# Side-chain substitutions in a minibinder against a DinB-like protein

The target was a DinB-like domain-containing protein from Bacillales.

Target sequence: MAPKTNAQRVSEFESFITYIKSLESLDKAVWESPVGDGKWSLKELVCHLMRWDQYFYGEAFAKVKEGQPVTAKHLNFNEFNARAIQYAQTVTVQEAIQQFVHYRSLIVAEMTGISEEDFLRTHKDGDGKTFSYRGHLRGFLPHDKHHKKQIEQYIQSRAVTKS

Starting minibinder sequence: SKEFERAIDIADQELQREFEEASQEDPEYFERNLPEIAAEIRARIERMVRERFGDQFSEEEIQEILDELEDILWFLQLRVL

The two are predicted to dock like this:
Amino acid sequence: MAPKTNAQRVSEFESFITYIKSLESLDKAVWESPVGDGKWSLKELVCHLMRWDQYFYGEAFAKVKEGQPVTAKHLNFNEFNARAIQYAQTVTVQEAIQQFVHYRSLIVAEMTGISEEDFLRTHKDGDGKTFSYRGHLRGFLPHDKHHKKQIEQYIQSRAVTKS
Amino acid sequence: SKEFERAIDIADQELQREFEEASQEDPEYFERNLPEIAAEIRARIERMVRERFGDQFSEEEIQEILDELEDILWFLQLRVL
């Protein structure tokens, strides 16, 4: 199978906006129930995705746009995720979707219409490790795909239970 | 170079395959033991990279590949927790 182009990767990353918006019509009970035993709710998952996009936009993409050093670090993801889940308790489903769309769109805008050279360009991050737009998508696209699969299985399990 | 990018693509695909297999084999064990499992995957992928590509690239280039794989592995761990 031929490798994806960088434009295809950006398009795939952007497509999650349409996907999350397509879930808006699901009942509040569906949004606020765990997607599996011991797992987060759908609203919590969307906030989890949004808070990581918010973090990388501010500490990486916005910094590159402004010609400043990237400050993103390899945070303790358990602590970060716990705060994202607590944040989810303070917002409605509509607010969670709107904020996800906002920050995902900001990142997509920075990746759109730039040269291949800029897409591949490496930067030192706040830990002295490597950041690039290509590297970010290599890590985040599988993350999106994993959560999409988790959401799809959840929605399917509720349909089977009802039938 | 094209050879360098291809090497990263191959290693990336293998890293993701191993991580997915581990996560599906015993999900409860995987979640409880993620740091140890990630370390084992990191070690196997490093050995594979050095065995498969060690003659094609300088040590500096090998370290660049391994650094990018470390970031990918870190991102994969975000989805579990």

All structures and changes in binding described here were computed, not measured in the laboratory.

(1) The first variant combined E31Q in binder helix 2 with F75Y in helix 3. E31 had formed a salt bridge with target K39, while F75 had rested against target F56, H136, G139 and F140. With both substitutions made, the binder was predicted to bind about equally well. Q31 only grazed K39, whereas Y75 kept the contacts of the phenylalanine and added a hydrogen bond to H136. The gain may have offset the loss, or neither may have mattered much. The starting design remained the parent sequence.

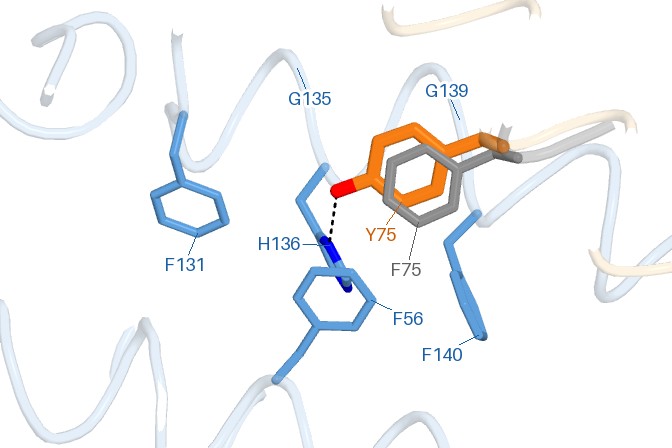
F75Y, with the old side chain in gray, the new one in orange, and target residues including F56, H136, G139 and F140 in blue. Here and below, any dashes link polar atoms that lie close in one sampled model; a bond that most other predictions lack is treated as absent in the text.

(2) E5W replaced a helix 1 glutamate that lay against target R134 and formed a salt bridge with it. Bearing this substitution, the binder was predicted to bind less strongly, and the parent sequence was kept. The variant could not be placed reliably on the target, so its contacts were unknown. Loss of the charge pairing with R134 was a plausible cause.

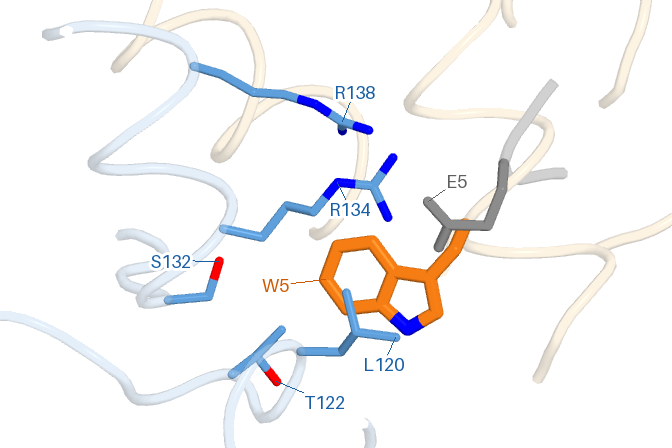
E5W, shown with target L120, T122, S132, R134 and R138.

(3) E5Y exchanged the same partner of target R134 for tyrosine, a smaller aromatic residue with a hydroxyl group. The prediction classed this variant as affinity-lowering, and it was set aside. Again no dependable bound arrangement emerged. Together, the two aromatic variants suggested that a ring was a poor replacement for a carboxylate beside this arginine.

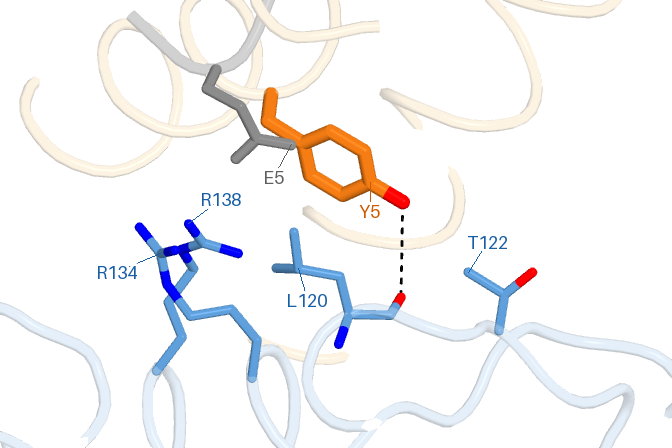
E5Y, shown with target L120, T122, R134 and R138.

(4) The next variant paired E68L in helix 3 with L81Q at the binder's C-terminus. E68 had formed salt bridges with target R134 and R138, and L81 had touched target F77. Predicted binding after these substitutions was greatly improved. L68 lay against R134, while Q81 settled beside target K39 and W40 and hydrogen-bonded to the W40 backbone. Binder L34 gained contact with F77, although binder W74 lost it, and the salt bridge from binder E20 to target K149 disappeared. Leucine may have suited the aliphatic stem of the arginine, and glutamine may have anchored the chain end, but neither was tested alone. This variant became the parent sequence.

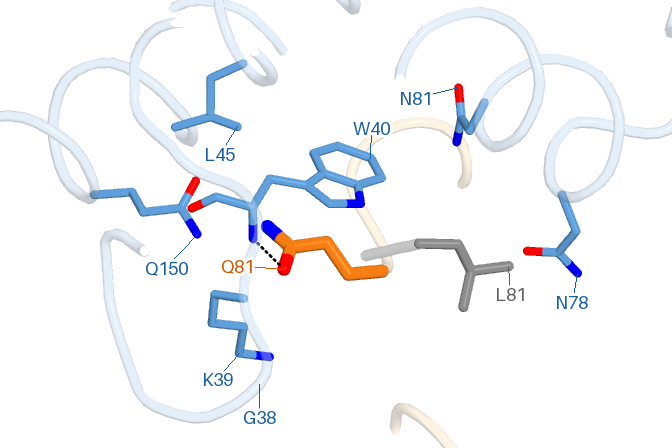
L81Q, shown with target residues including G38, K39, W40 and Q150.

(5) D71Q lengthened and neutralized a helix 3 side chain that had hydrogen-bonded to target H74. With this substitution made, the binder was expected to bind better. Q71 fitted against target F131 and G135 and formed a hydrogen bond to the backbone of target S132. Elsewhere, binder D67 gained contact with target T130, and binder R79 with target H143. The extra methylene probably let the amide reach a backbone group beyond the range of aspartate. D71Q was carried into the parent sequence.

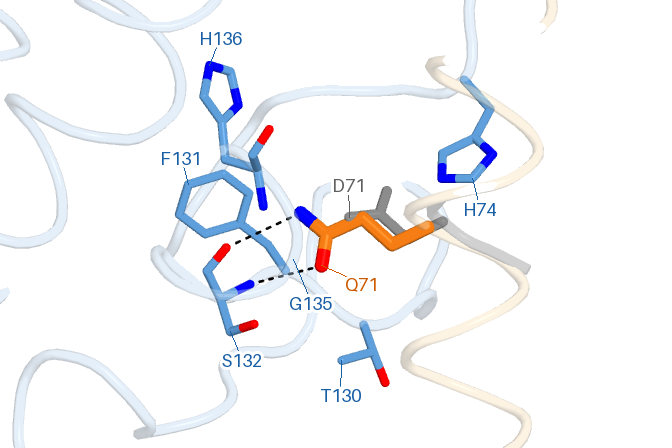
D71Q, shown with target residues including H74, F131, S132 and G135.

(6) I72Y placed an aromatic ring in helix 3, where isoleucine had nestled against target R138 and G139. Bearing it, the binder was predicted to bind far less strongly, and it was not retained. Y72 touched target G139 and P142 but no longer R138. Binder Q16 lost its contacts with P142 and the R138 backbone, and binder E31 lost its salt bridge to target K39. The ring was probably too bulky for this close approach of helices and displaced other parts of the interface.

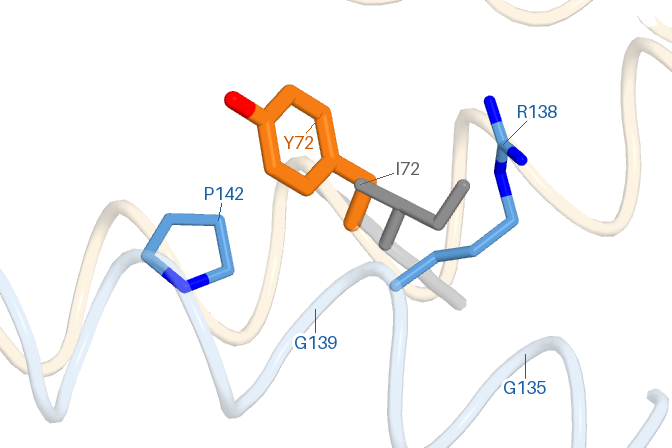
I72Y, shown with target G135, R138, G139 and P142.

(7) L76N put a polar amide in place of a helix 3 leucine that leaned on target P142. The variant was computed to be roughly affinity-preserving, and the parent sequence stood. N76 made only glancing contact with target G139 and P142, while the backbones of binder R79 and Q81 gained hydrogen bonds to target H146 and Q150, respectively. The leucine contact appeared either minor or readily compensated.

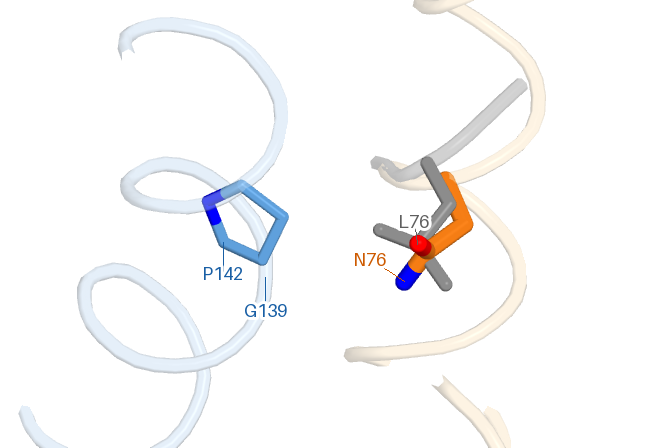
L76N, shown with target G139 and P142.

(8) R79E reversed the charge of a residue at the end of helix 3 that had lain along target H143 and H146. Modelled binding afterward was essentially unchanged, and the parent sequence kept its arginine. E79 contacted target P142 and H143, with a hydrogen bond to the H143 backbone. This part of the target seemed to have no strong preference for either charge.

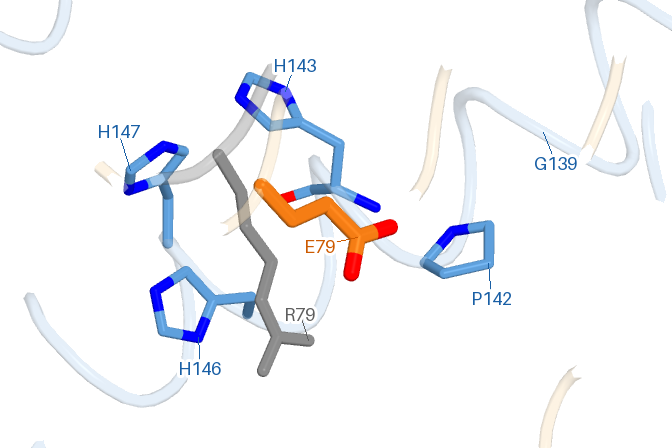
R79E, shown with target residues including P142, H143 and H146.

(9) D12N removed the charge, but kept the approximate shape, of a helix 1 aspartate that formed a salt bridge with target R138. Once this substitution was made, the binder was predicted to bind worse, and the parent sequence was unchanged. N12 scarcely reached R138, and some distant contacts also lapsed, including that of binder D67 with target T130. Because the side chains are so similar in size, the result pointed to the negative charge as the useful feature.

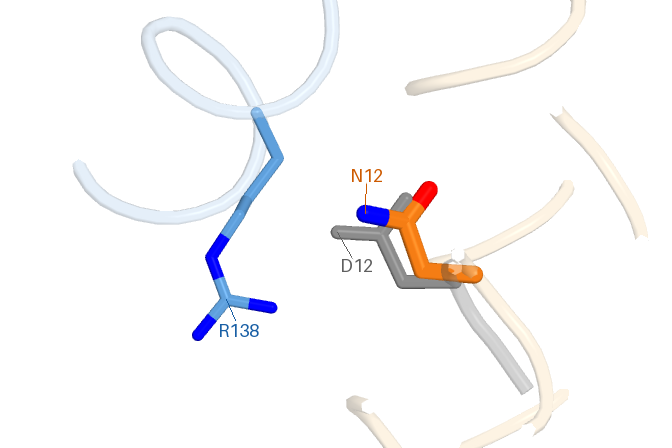
D12N, shown with target R138.

(10) D12P replaced the same salt-bridge partner of target R138 with proline. Carrying this substitution, the binder was expected to bind much less strongly, and it was discarded. P12 had little contact with R138, and a new salt bridge between binder E64 and target R134 evidently did not compensate. Proline lacks both the charge and the backbone amide hydrogen used within a helix, so strain in helix 1 could explain why it cost more than asparagine.

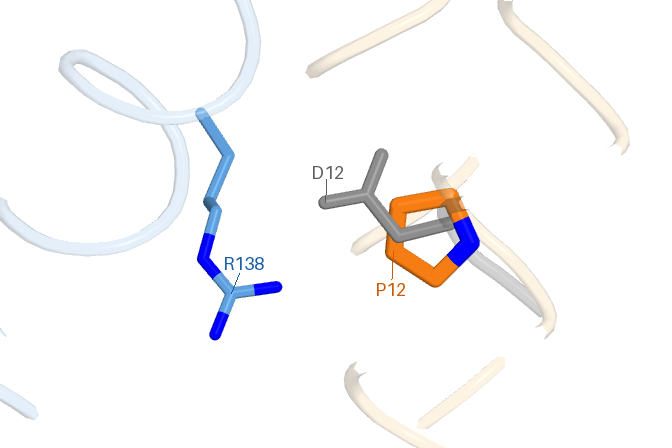
D12P, shown with target R138.

(11) L76S shortened the helix 3 leucine that touched target P142 to a serine. The prediction marked the variant as approximately affinity-preserving, and the parent sequence retained leucine. S76 had no persistent contact with the target, while binder L78 gained contacts with target F140 and H143. As with asparagine, the result suggested that position 76 carried little of the interface.

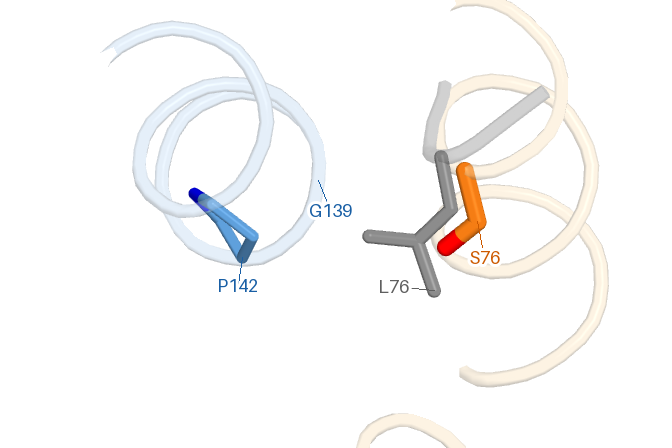
L76S, shown with target G139 and P142.

(12) E20D trimmed a methylene from a helix 1 glutamate that had paired with target K149 in the starting design but had no stable partner in the parent sequence. Computed binding after the substitution stayed about the same, and it was not adopted. D20 likewise made no lasting target contact, which probably explained why side-chain length mattered so little.

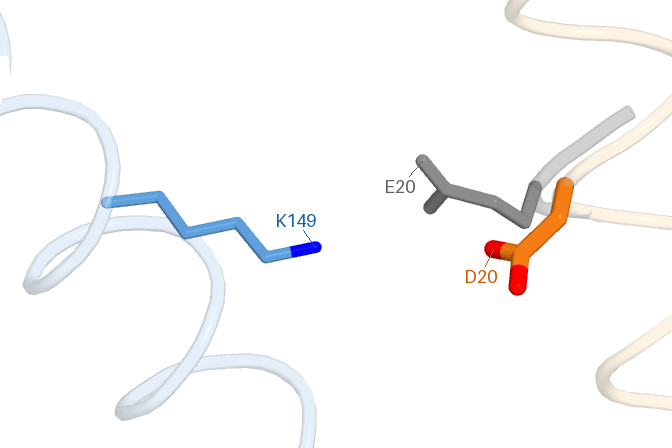
E20D, shown with target K149.

(13) Q77T introduced a short, branched residue into helix 3, where glutamine had rested on target F77. With threonine in place, the binder was predicted to bind about as well as the parent sequence, which was kept. T77 still met the F77 ring, and binder V80 now joined it there. Either side chain apparently offered enough surface for this contact.

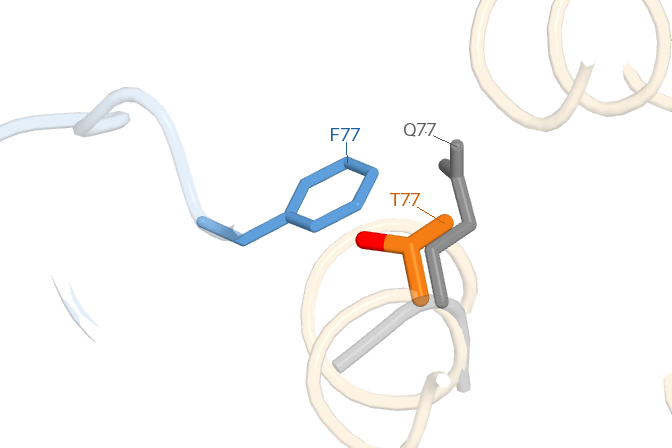
Binder Q77T, shown with target F77.

(14) L68K and I72W were made together in helix 3. L68 had contacted target R134, and I72 had contacted target R138 and G139. Bearing both substitutions, the binder was predicted to bind far more weakly, and neither was carried forward. The modelled complex was too uncertain for contacts to be assigned. Lysine may have been repelled by the arginines, and tryptophan may have crowded the site as tyrosine seemed to, but their effects could not be separated.

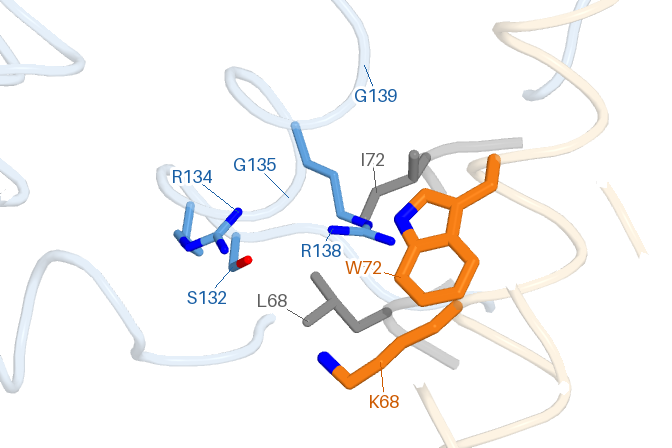
L68K and I72W, shown with target S132, R134, G135, R138 and G139.

(15) F75L substituted a smaller aliphatic side chain for the helix 3 ring that sat among target F56, H136, G139 and F140. The variant was computed to be affinity-enhancing and became the parent sequence. Binder L75 retained contact with F56, H136 and G139 but not F140. No contact was gained, so the contacts alone did not explain the result. Leucine may have fitted the hydrophobic site with less crowding, a reading compatible with the lack of gain in the variant containing F75Y.

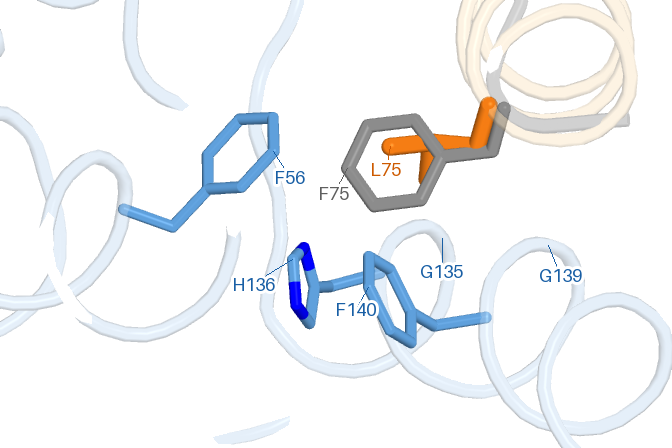
F75L, shown with target F56, G135, H136, G139 and F140.

The best design overall carried E68L, D71Q, F75L and L81Q. Its interface was modelled with confidence, and it was predicted to bind far better than the starting design.

Final sequence: SKEFERAIDIADQELQREFEEASQEDPEYFERNLPEIAAEIRARIERMVRERFGDQFSEEEIQEILDLLEQILWLLQLRVQ

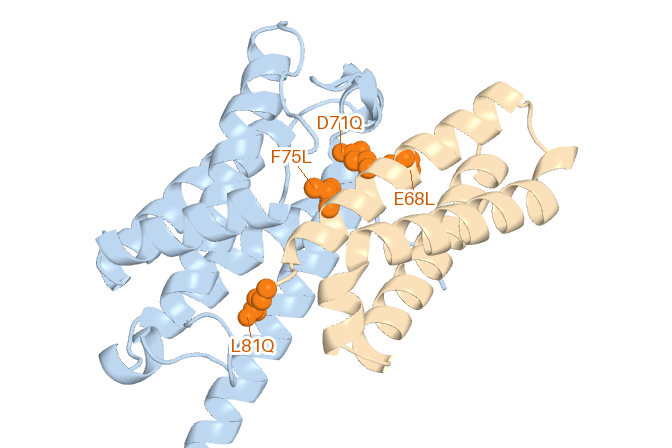
The final complex, with the target in pale blue, the binder in pale orange, and the side chains that differ from the start as orange spheres.

Against this target, the predictions favored acidic residues on binder helix 1, with E5 facing target R134, and D12, alongside the untested D9, facing target R138. On helix 3 they favored medium-sized aliphatic side chains: isoleucine at 72 against target R138, and leucine at 75 against target F56, H136 and G139. Glutamine was preferred to aspartate at 71, within reach of the target S132 backbone. Leucine at 68 and glutamine at 81 were favored as a pair, meeting target R134 and the K39–W40 loop, respectively. Binder W74 and L78 covered target W52 and F56, although neither was varied, and binder positions 20, 76, 77 and 79 tolerated the substitutions tried. The predictions argued against aromatic residues at 5 or 72, against losing the charge at 12, especially to proline, and against combining lysine at 68 with tryptophan at 72.